The target is a bacterial thioesterase, a type of enzyme that hydrolyses thioester bonds. Its binding site spans an exposed β-strand edge, an adjacent helix and nearby loops.

Target sequence: MELNKTIYETEMQVRPDDIDMFQHVHSAKYIDYVLAARYDQMERCYGNPMQEYIEKGLGWVVNSCTINFKRALKLGDKMLTRTQLESVHNTSVRVNFSIINKATQKTCSDGHFDYTLIDLKSGRAQLIPEWVLERYSLT

Starting 63-residue minibinder: MEDEEFRKRMASMYGLLESMKELLRRVDEVVDEDDYEFTLSARPDPDDPNIVLMELRIRRRER

Here is the predicted structure of the unmutated complex.
């Protein structure tokens, strides 16, 4: 099995509610941008929408995160939020991300999220099932 | 996995992103993003799931 490590992209725009009094995006908001982009990409790019997991009694939870803050986004900016599946191991996946300012093409933030698949009823970590592995594979 | 172990893991994982967001709100109050880059990492301790390891690194930009 060969993992689909294609970099997928979602365009978003900074909203007025994301901005502090100095017109910079709140740093905590970058987490929300990545999560929203990944949610969009699960459905649009992998054919693997979050609702499908919920219907099977499964959910993804973040068990670790690393985020670098390199350049601020500002009011009116558009961003390109890119993600890439890096690895799959037992119950977990690592997803790399970058947030790019569309106008300047410079990286504002990058890092990774580690997600663990859980059974929603028990909360126990679940081995990633074959149907999920197939969605994450080039073949 | 016992019910107590499960409850501890769920509390840790549920709170990780919210803890990161709260710390980032505090960092925004004191770090000038024009002068500094920073990295925040958070993960469970591999030896004790009741511990969340957090690391904040703040680096002065080169000019």
């Amino acid at each position: 099995m060969e993992l689909n490590k294609t970099i997928y992209e979602t365009e978003m725009q900074v909203r007025p509610d994301d901005i502090d009094m100095f017109q910079h995006v709140h740093s905590a908001k970058y987490i929300d941008y990545v999560l929203a982009a990944r949610y969009d990409q699960m459905e649009r790019c992998y054919g693997n929408p979050m609702q499908e997991y919920i219907e099977k009694g499964l959910g993804w939870v973040v068990n670790s995160c690393t985020i670098n803050f390199k350049r601020a986004l500002k009011l009116g900016d558009k961003m390109l939020t890119r993600t890439q599946l890096e690895s799959v191991h037992n119950t977990s996946v690592r997803v790399n991300f970058s947030i790019i300012n569309k106008a300047t093409q410079k990286t504002c933030s990058d890092g990774h999220f580690d997600y663990t698949l859980i059974d929603l009823k028990s909360g126990r970590a679940q081995l990633i099932p074959e149907w999920v592995l197939e969605r994450y594979s080039l073949t | 996995m016992e019910d107590e172990e499960f409850r501890k893991r769920m509390a840790s994982m549920y709170g990780l992103l919210e803890s990161m967001k709260e710390l980032l709100r505090r960092v925004d109050e004191v770090v000038d993003e024009d002068d500094y880059e920073f990295t925040l990492s958070a993960r469970p301790d591999p030896d004790d799931p009741n511990i969340v390891l957090m690391e904040l690194r703040i680096r002065r930009r080169e000019r």

All structures and binding outcomes here are computed predictions, and none has been measured. Each mutant carries swaps in the binder and is compared with the current lead, initially the starting design.

Problem: Is binding likely to be reinforced by Met1Tyr + Leu17Val?

Solution: No, likely left as is. Valine in the binder's helix rests against target Val62 as leucine does, while Tyr1 only grazes target Lys121. The starting design remains the lead.

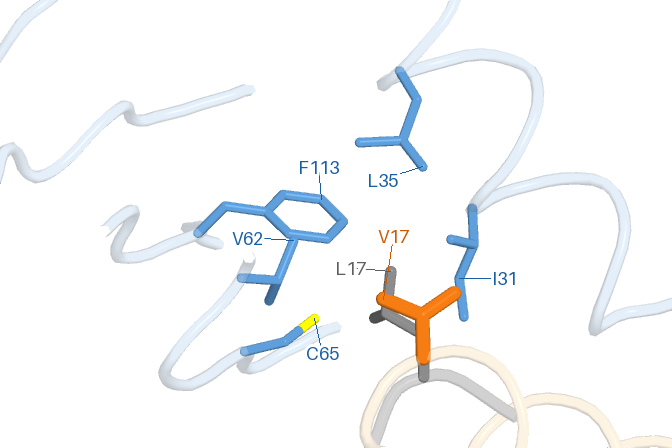
Leu17Val near target Ile31, Leu35 and Val62, with the old side chain gray, the new orange and target residues blue. Throughout, dashed lines are the polar contacts of just the one model drawn; the discussion ignores those that don't recur across predictions.

Problem: Categorise Leu16Asn + Pro44Lys: affinity-enhancing, affinity-reducing or affinity-neutral.

Solution: Predicted affinity-reducing. Asn16, like leucine, only brushes target Val62 and Asn63. In the binder's first strand, Lys44 loses most of proline's packing against target Asn63, which may contribute.

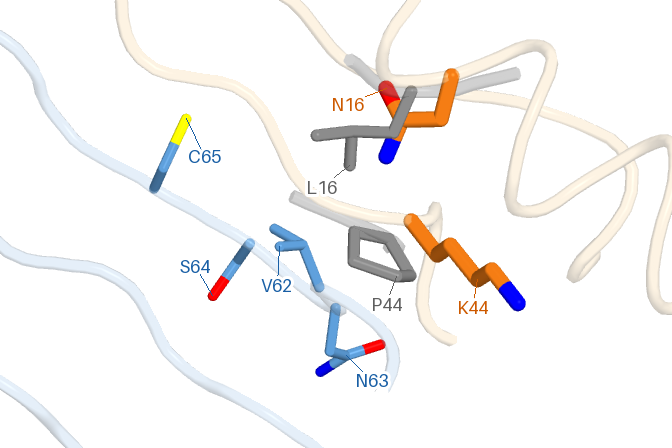
Leu16Asn + Pro44Lys beside target Val62, Asn63 and Ser64.

Problem: Does Met10Leu + Glu33Arg favour or disfavour binding?

Solution: It is predicted to favour binding and becomes the current lead. Loop residue 33 trades a hydrogen bond with target Ser27 for packing on target Phe69 and Ala72 and a hydrogen bond to the target's Arg71 backbone. Leu10 gives up methionine's contact with target Ile118, so arginine's long reach is the likelier, though untested, explanation.

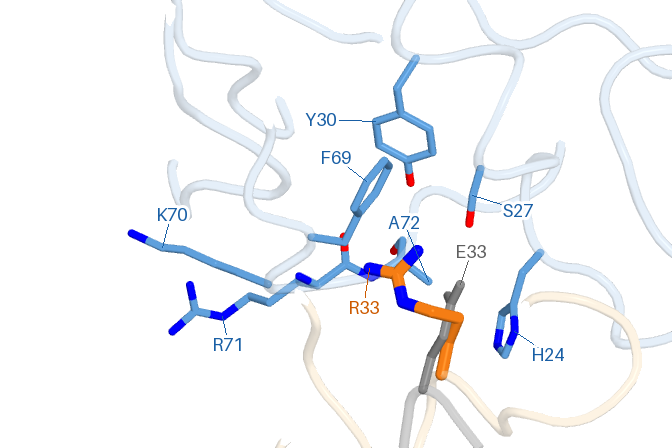
Glu33Arg among target Ser27, Phe69, Arg71 and Ala72.

Problem: Is the interaction likely to be reinforced by Phe6Tyr + Leu17Ile?

Solution: No, probably unchanged. Ile17 preserves the hydrophobic contacts with target Ile31 and Val62. The ring at helix position 6 merely shifts from target Ser122 and Gly123 to Arg124.

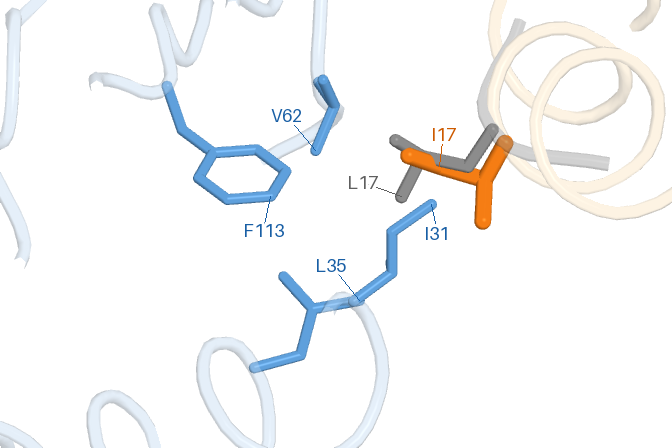
Leu17Ile near target Ile31 and Val62.

Problem: How would you categorise Phe6Gln + Tyr14Asn + Arg33Trp for affinity?

Solution: Predicted affinity-neutral. Gln6 leaves the target, and Asn14 scarcely reaches target Val61. Trp33 spreads across target His24, Tyr30 and Phe69 through Ala72 but lacks arginine's hydrogen bond, so gains and losses may cancel.

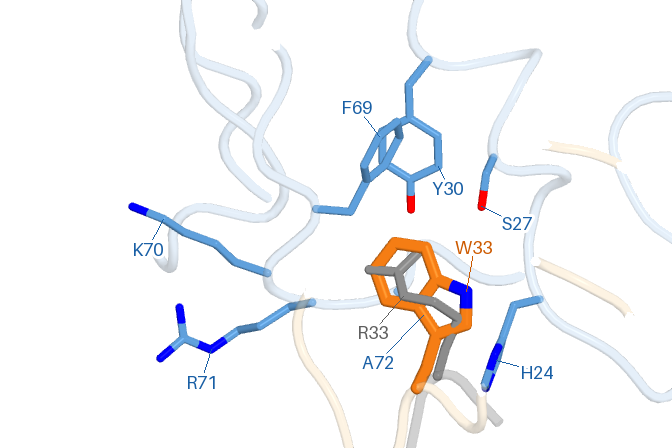
Arg33Trp beside target His24, Tyr30, Phe69 and Ala72.

Problem: Comment on whether Leu16Val + Pro44Gln + Arg59Trp favours or disfavours binding.

Solution: It favours binding in the model, and all three swaps enter the lead. Gln44 forms a backbone hydrogen bond with target Asn63, extending the strand pairing. Proline lacks the amide hydrogen for this, although the earlier Lys44 mutant shows that removing it is no guarantee. Val16 moves from target Val62 and Ser64 to Asn63, and binder Ala42 gains a hydrogen bond to target Ser64. Position 59 has no lasting target contact either way. No single swap can be credited.

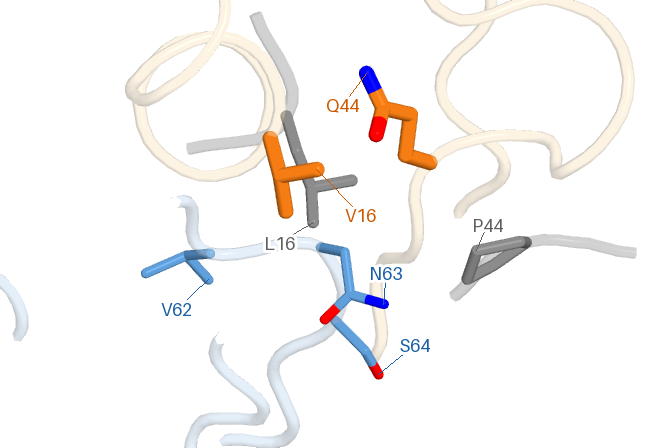
Leu16Val + Pro44Gln along target Val62, Asn63 and Ser64.

Problem: Is binding likely to be reinforced by Leu24Asn + Leu40Tyr?

Solution: No, likely badly undermined. Asn24 in the helix stays against target Ser27 and Ala28 but loses target Phe69. Tyr40 reaches that ring and retains its backbone bond to target Ile67. A polar amide and a bulky phenol may both suit this hydrophobic patch poorly.

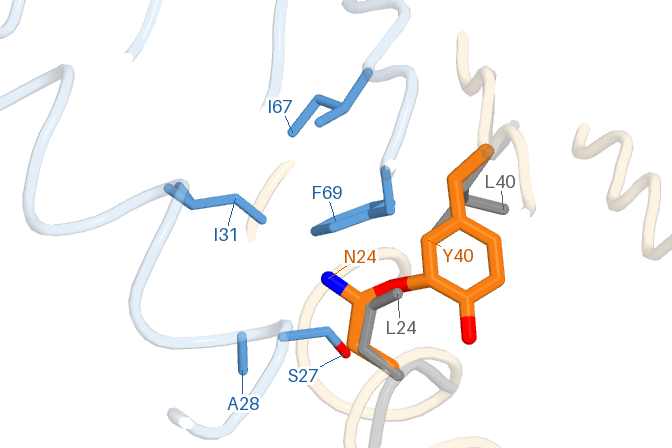
Leu24Asn + Leu40Tyr near target Ser27, Ala28, Ile67 and Phe69.

Problem: Categorise the effect of Glu2Pro + Leu17Val + Ala42Glu on affinity.

Solution: Predicted to be strongly affinity-reducing. Val17 keeps target Leu35 and Val62 but loses Ile31, Cys65 and Phe113. Glu42 still pairs with the target's Cys65 backbone but drops the bond to Ser64. Position 2 stays clear of the target. Since Val17 is tolerated in the starting design, a charge beside the hydrophobic patch at 42 is a plausible culprit.

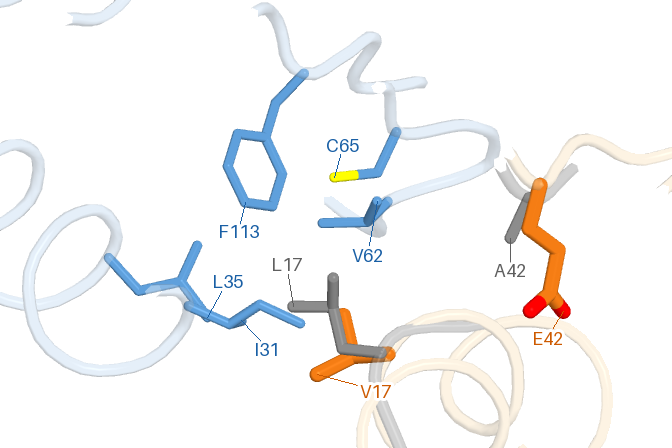
Leu17Val + Ala42Glu near target Ile31, Cys65 and Phe113.

Problem: Does Met13Leu + Leu17Trp + Thr39Leu favour or disfavour binding?

Solution: It is expected to disfavour binding heavily. Leu13 loses target Ile118, and Trp17 loses target Cys65. Leu39 packs on target Thr66 and Asn68 but cannot make threonine's hydrogen bond to the latter. Binder residues 16, 21 and 42 also shed contacts, suggesting that tryptophan may crowd the interface.

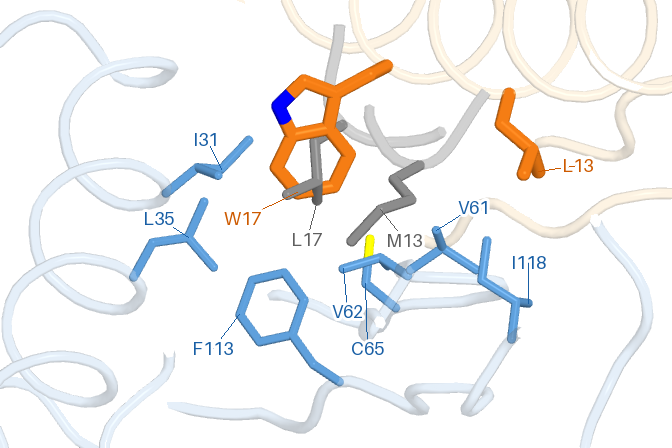
Met13Leu + Leu17Trp among target Ile31, Val61, Cys65 and Ile118.

Problem: Is the interaction likely to be reinforced by Phe6Glu + Met13Ile?

Solution: No, likely left as is. Phe6 only skims target Leu120 in this lead, so glutamate has little to lose. Ile13 holds target Val61 but releases Ile118, a contact that seems dispensable.

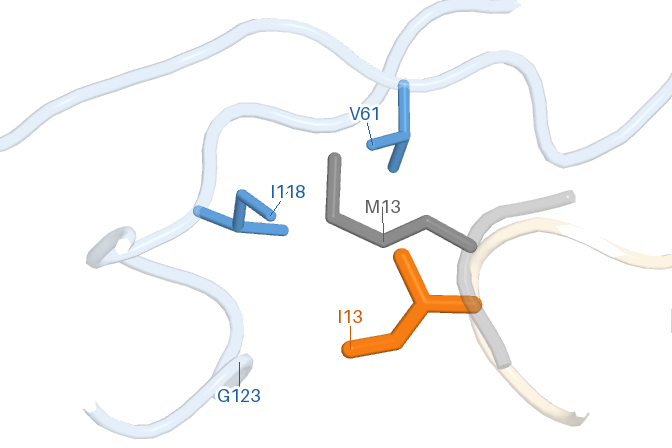
Met13Ile near target Val61 and Ile118, with the old binder laid onto the new pose.

Problem: Is Gly15Leu + Met20Ser + Glu29Lys affinity-enhancing, affinity-reducing or affinity-neutral?

Solution: Computed as affinity-neutral. Helix positions 15 and 29 make no lasting target contact before or after. Ser20 gives up methionine's packing on target Cys65 and Ile67, only grazing Ile31 and Cys65. The contacts do not explain why this costs so little.

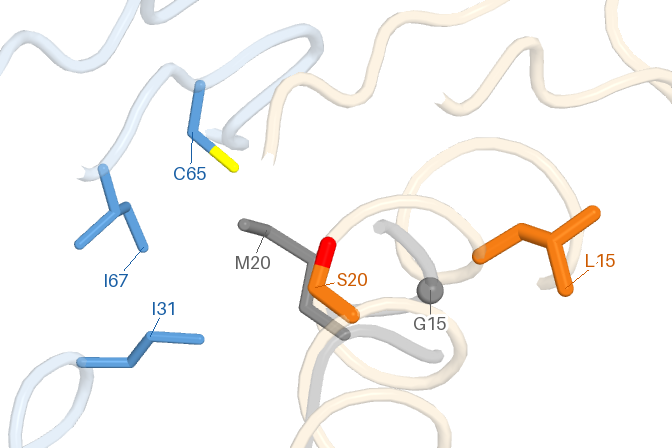
Gly15Leu + Met20Ser, shown with target Ile31, Cys65 and Ile67.

Problem: Comment on whether Ser12Met + Asp28Tyr + Asp34Gln favours or disfavours binding.

Solution: It sharply disfavours predicted binding. Asp28, late in the helix, hydrogen-bonds to both the backbone and side chain of target Ser27, which tyrosine hardly reaches. Gln34 replaces a hydrogen bond to target His24 with simple packing, and position 12 stays off the interface. The lost bonds probably outweigh any relief from removing a negative charge near target Asp20.

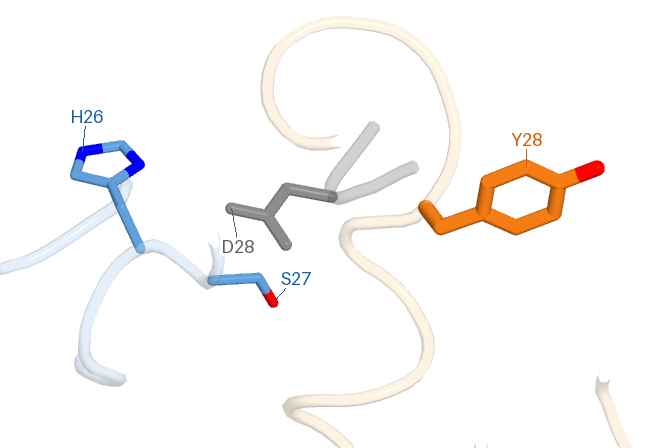
Asp28Tyr beside target His26 and Ser27.

Problem: Is binding likely to be reinforced by Met13Ile + Met20Ser?

Solution: No, likely much the same. Ile13 again keeps target Val61 without Ile118, and Ser20 again withdraws from target Cys65 and Ile67. Even together, the two methionines appear replaceable.

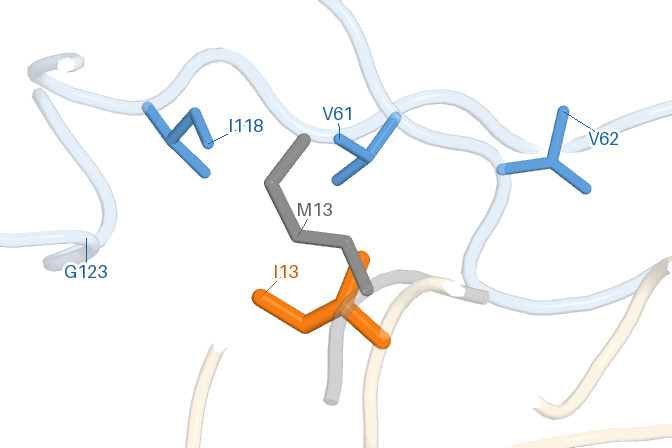
Met13Ile near target Val61, Val62 and Ile118, with the old binder laid onto the new pose.

Problem: Categorise Ser12Phe + Lys21Tyr + Leu40Phe by its effect on affinity.

Solution: Predicted affinity-reducing, by a wide margin. Tyr21 turns the helix's salt bridge with target Asp32 into a hydrogen bond and loses target Ile31. Phe12 makes no lasting contact. Phe40 adds packing on target Cys65, yet binder residues 13, 16 and 17 lose contacts, perhaps because the ring displaces the helix.

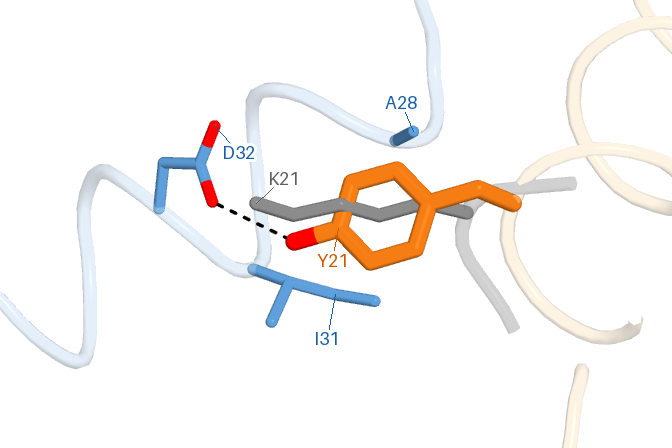
Lys21Tyr beside target Ala28, Ile31 and Asp32.

Problem: Does Lys21Tyr + Asp34Ala + Arg61Tyr favour or disfavour binding?

Solution: It is modelled to disfavour binding. Tyr21 keeps target Ala28 and Ile31 this time, and hydrogen-bonds to Asp32, but the salt bridge is gone. Ala34 loses the hydrogen bond to target His24, and Tyr61 the one to the target's Lys70 backbone. Any of these polar losses could matter.

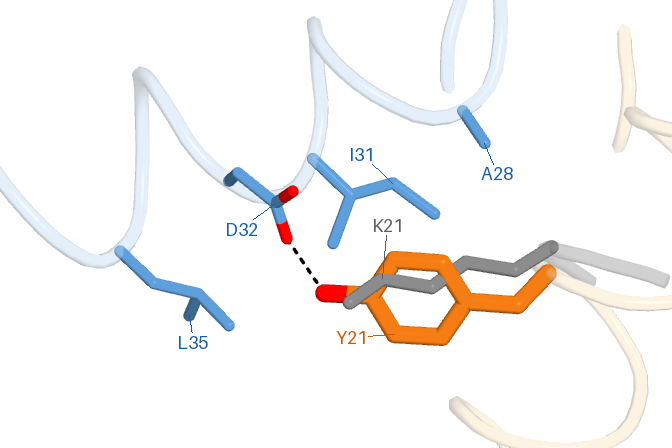
Lys21Tyr near target Ala28, Ile31, Asp32 and Leu35.

Problem: Is the interaction likely to be reinforced by Glu37Thr + Leu40Val + Gln44Phe?

Solution: No, likely undermined. Thr37 exchanges packing on target Lys70 for a hydrogen bond to the target's Phe69 backbone. Val40 and Phe44 keep their strand pairing, and Phe44 also packs on target Asn63. However, binder Leu17 loses target Ile31 and binder Ala42 loses target Ser64, hinting at a subtly altered fit.

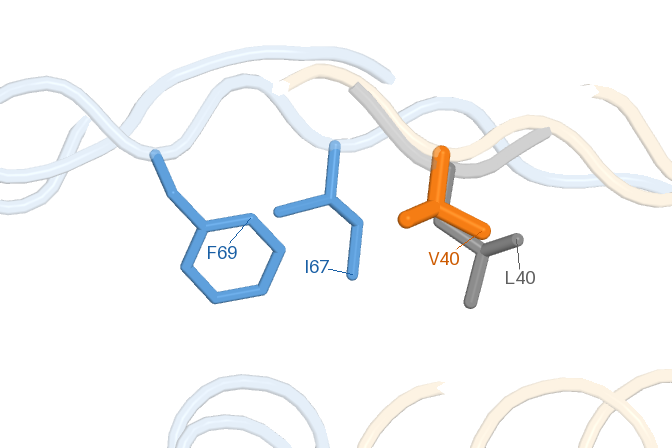
Leu40Val beside target Ile67 and Phe69.

The best design overall is the current lead, carrying Met10Leu + Leu16Val + Glu33Arg + Pro44Gln + Arg59Trp. It is predicted to bind better than the start, with a confidently modelled interface.

Final sequence: MEDEEFRKRLASMYGVLESMKELLRRVDEVVDRDDYEFTLSARQDPDDPNIVLMELRIWRRER

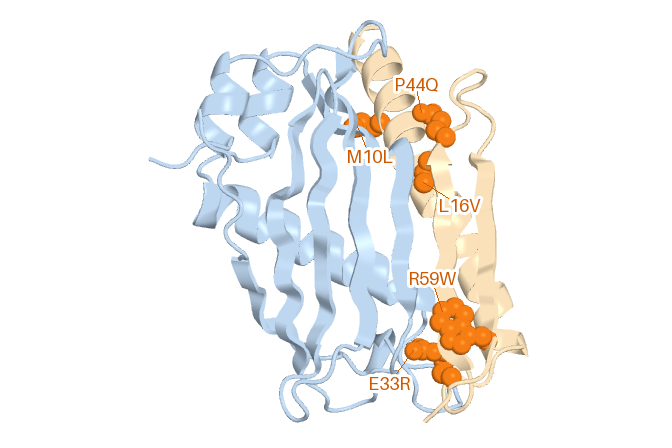
The final complex, with the target pale blue, the binder pale orange and side chains that differ from the start as orange spheres.

The predictions favour a binder strand whose positions 38, 40, 42 and 44 pair with the backbones of target Phe69, Ile67, Cys65 and Asn63. Beside it, they favour medium-sized aliphatic residues at helix positions 17 and 24, covering the hydrophobic patch from target Val62 to Phe69.

The favoured polar anchors are binder Lys21 to target Asp32, binder Asp28 to target Ser27, and binder Asp34 to target His24. A large side chain at binder position 33, arginine or tryptophan, suits the target loop around Ala72. Binder positions 6, 13 and 20 appear tolerant.

The predictions argue against breaking those anchors, or placing tryptophan at binder position 17, asparagine at 24 or glutamate at 42. Every mutant replacing binder Leu40 also fares worse. Because the swaps come in groups, each of these cautions is an inference.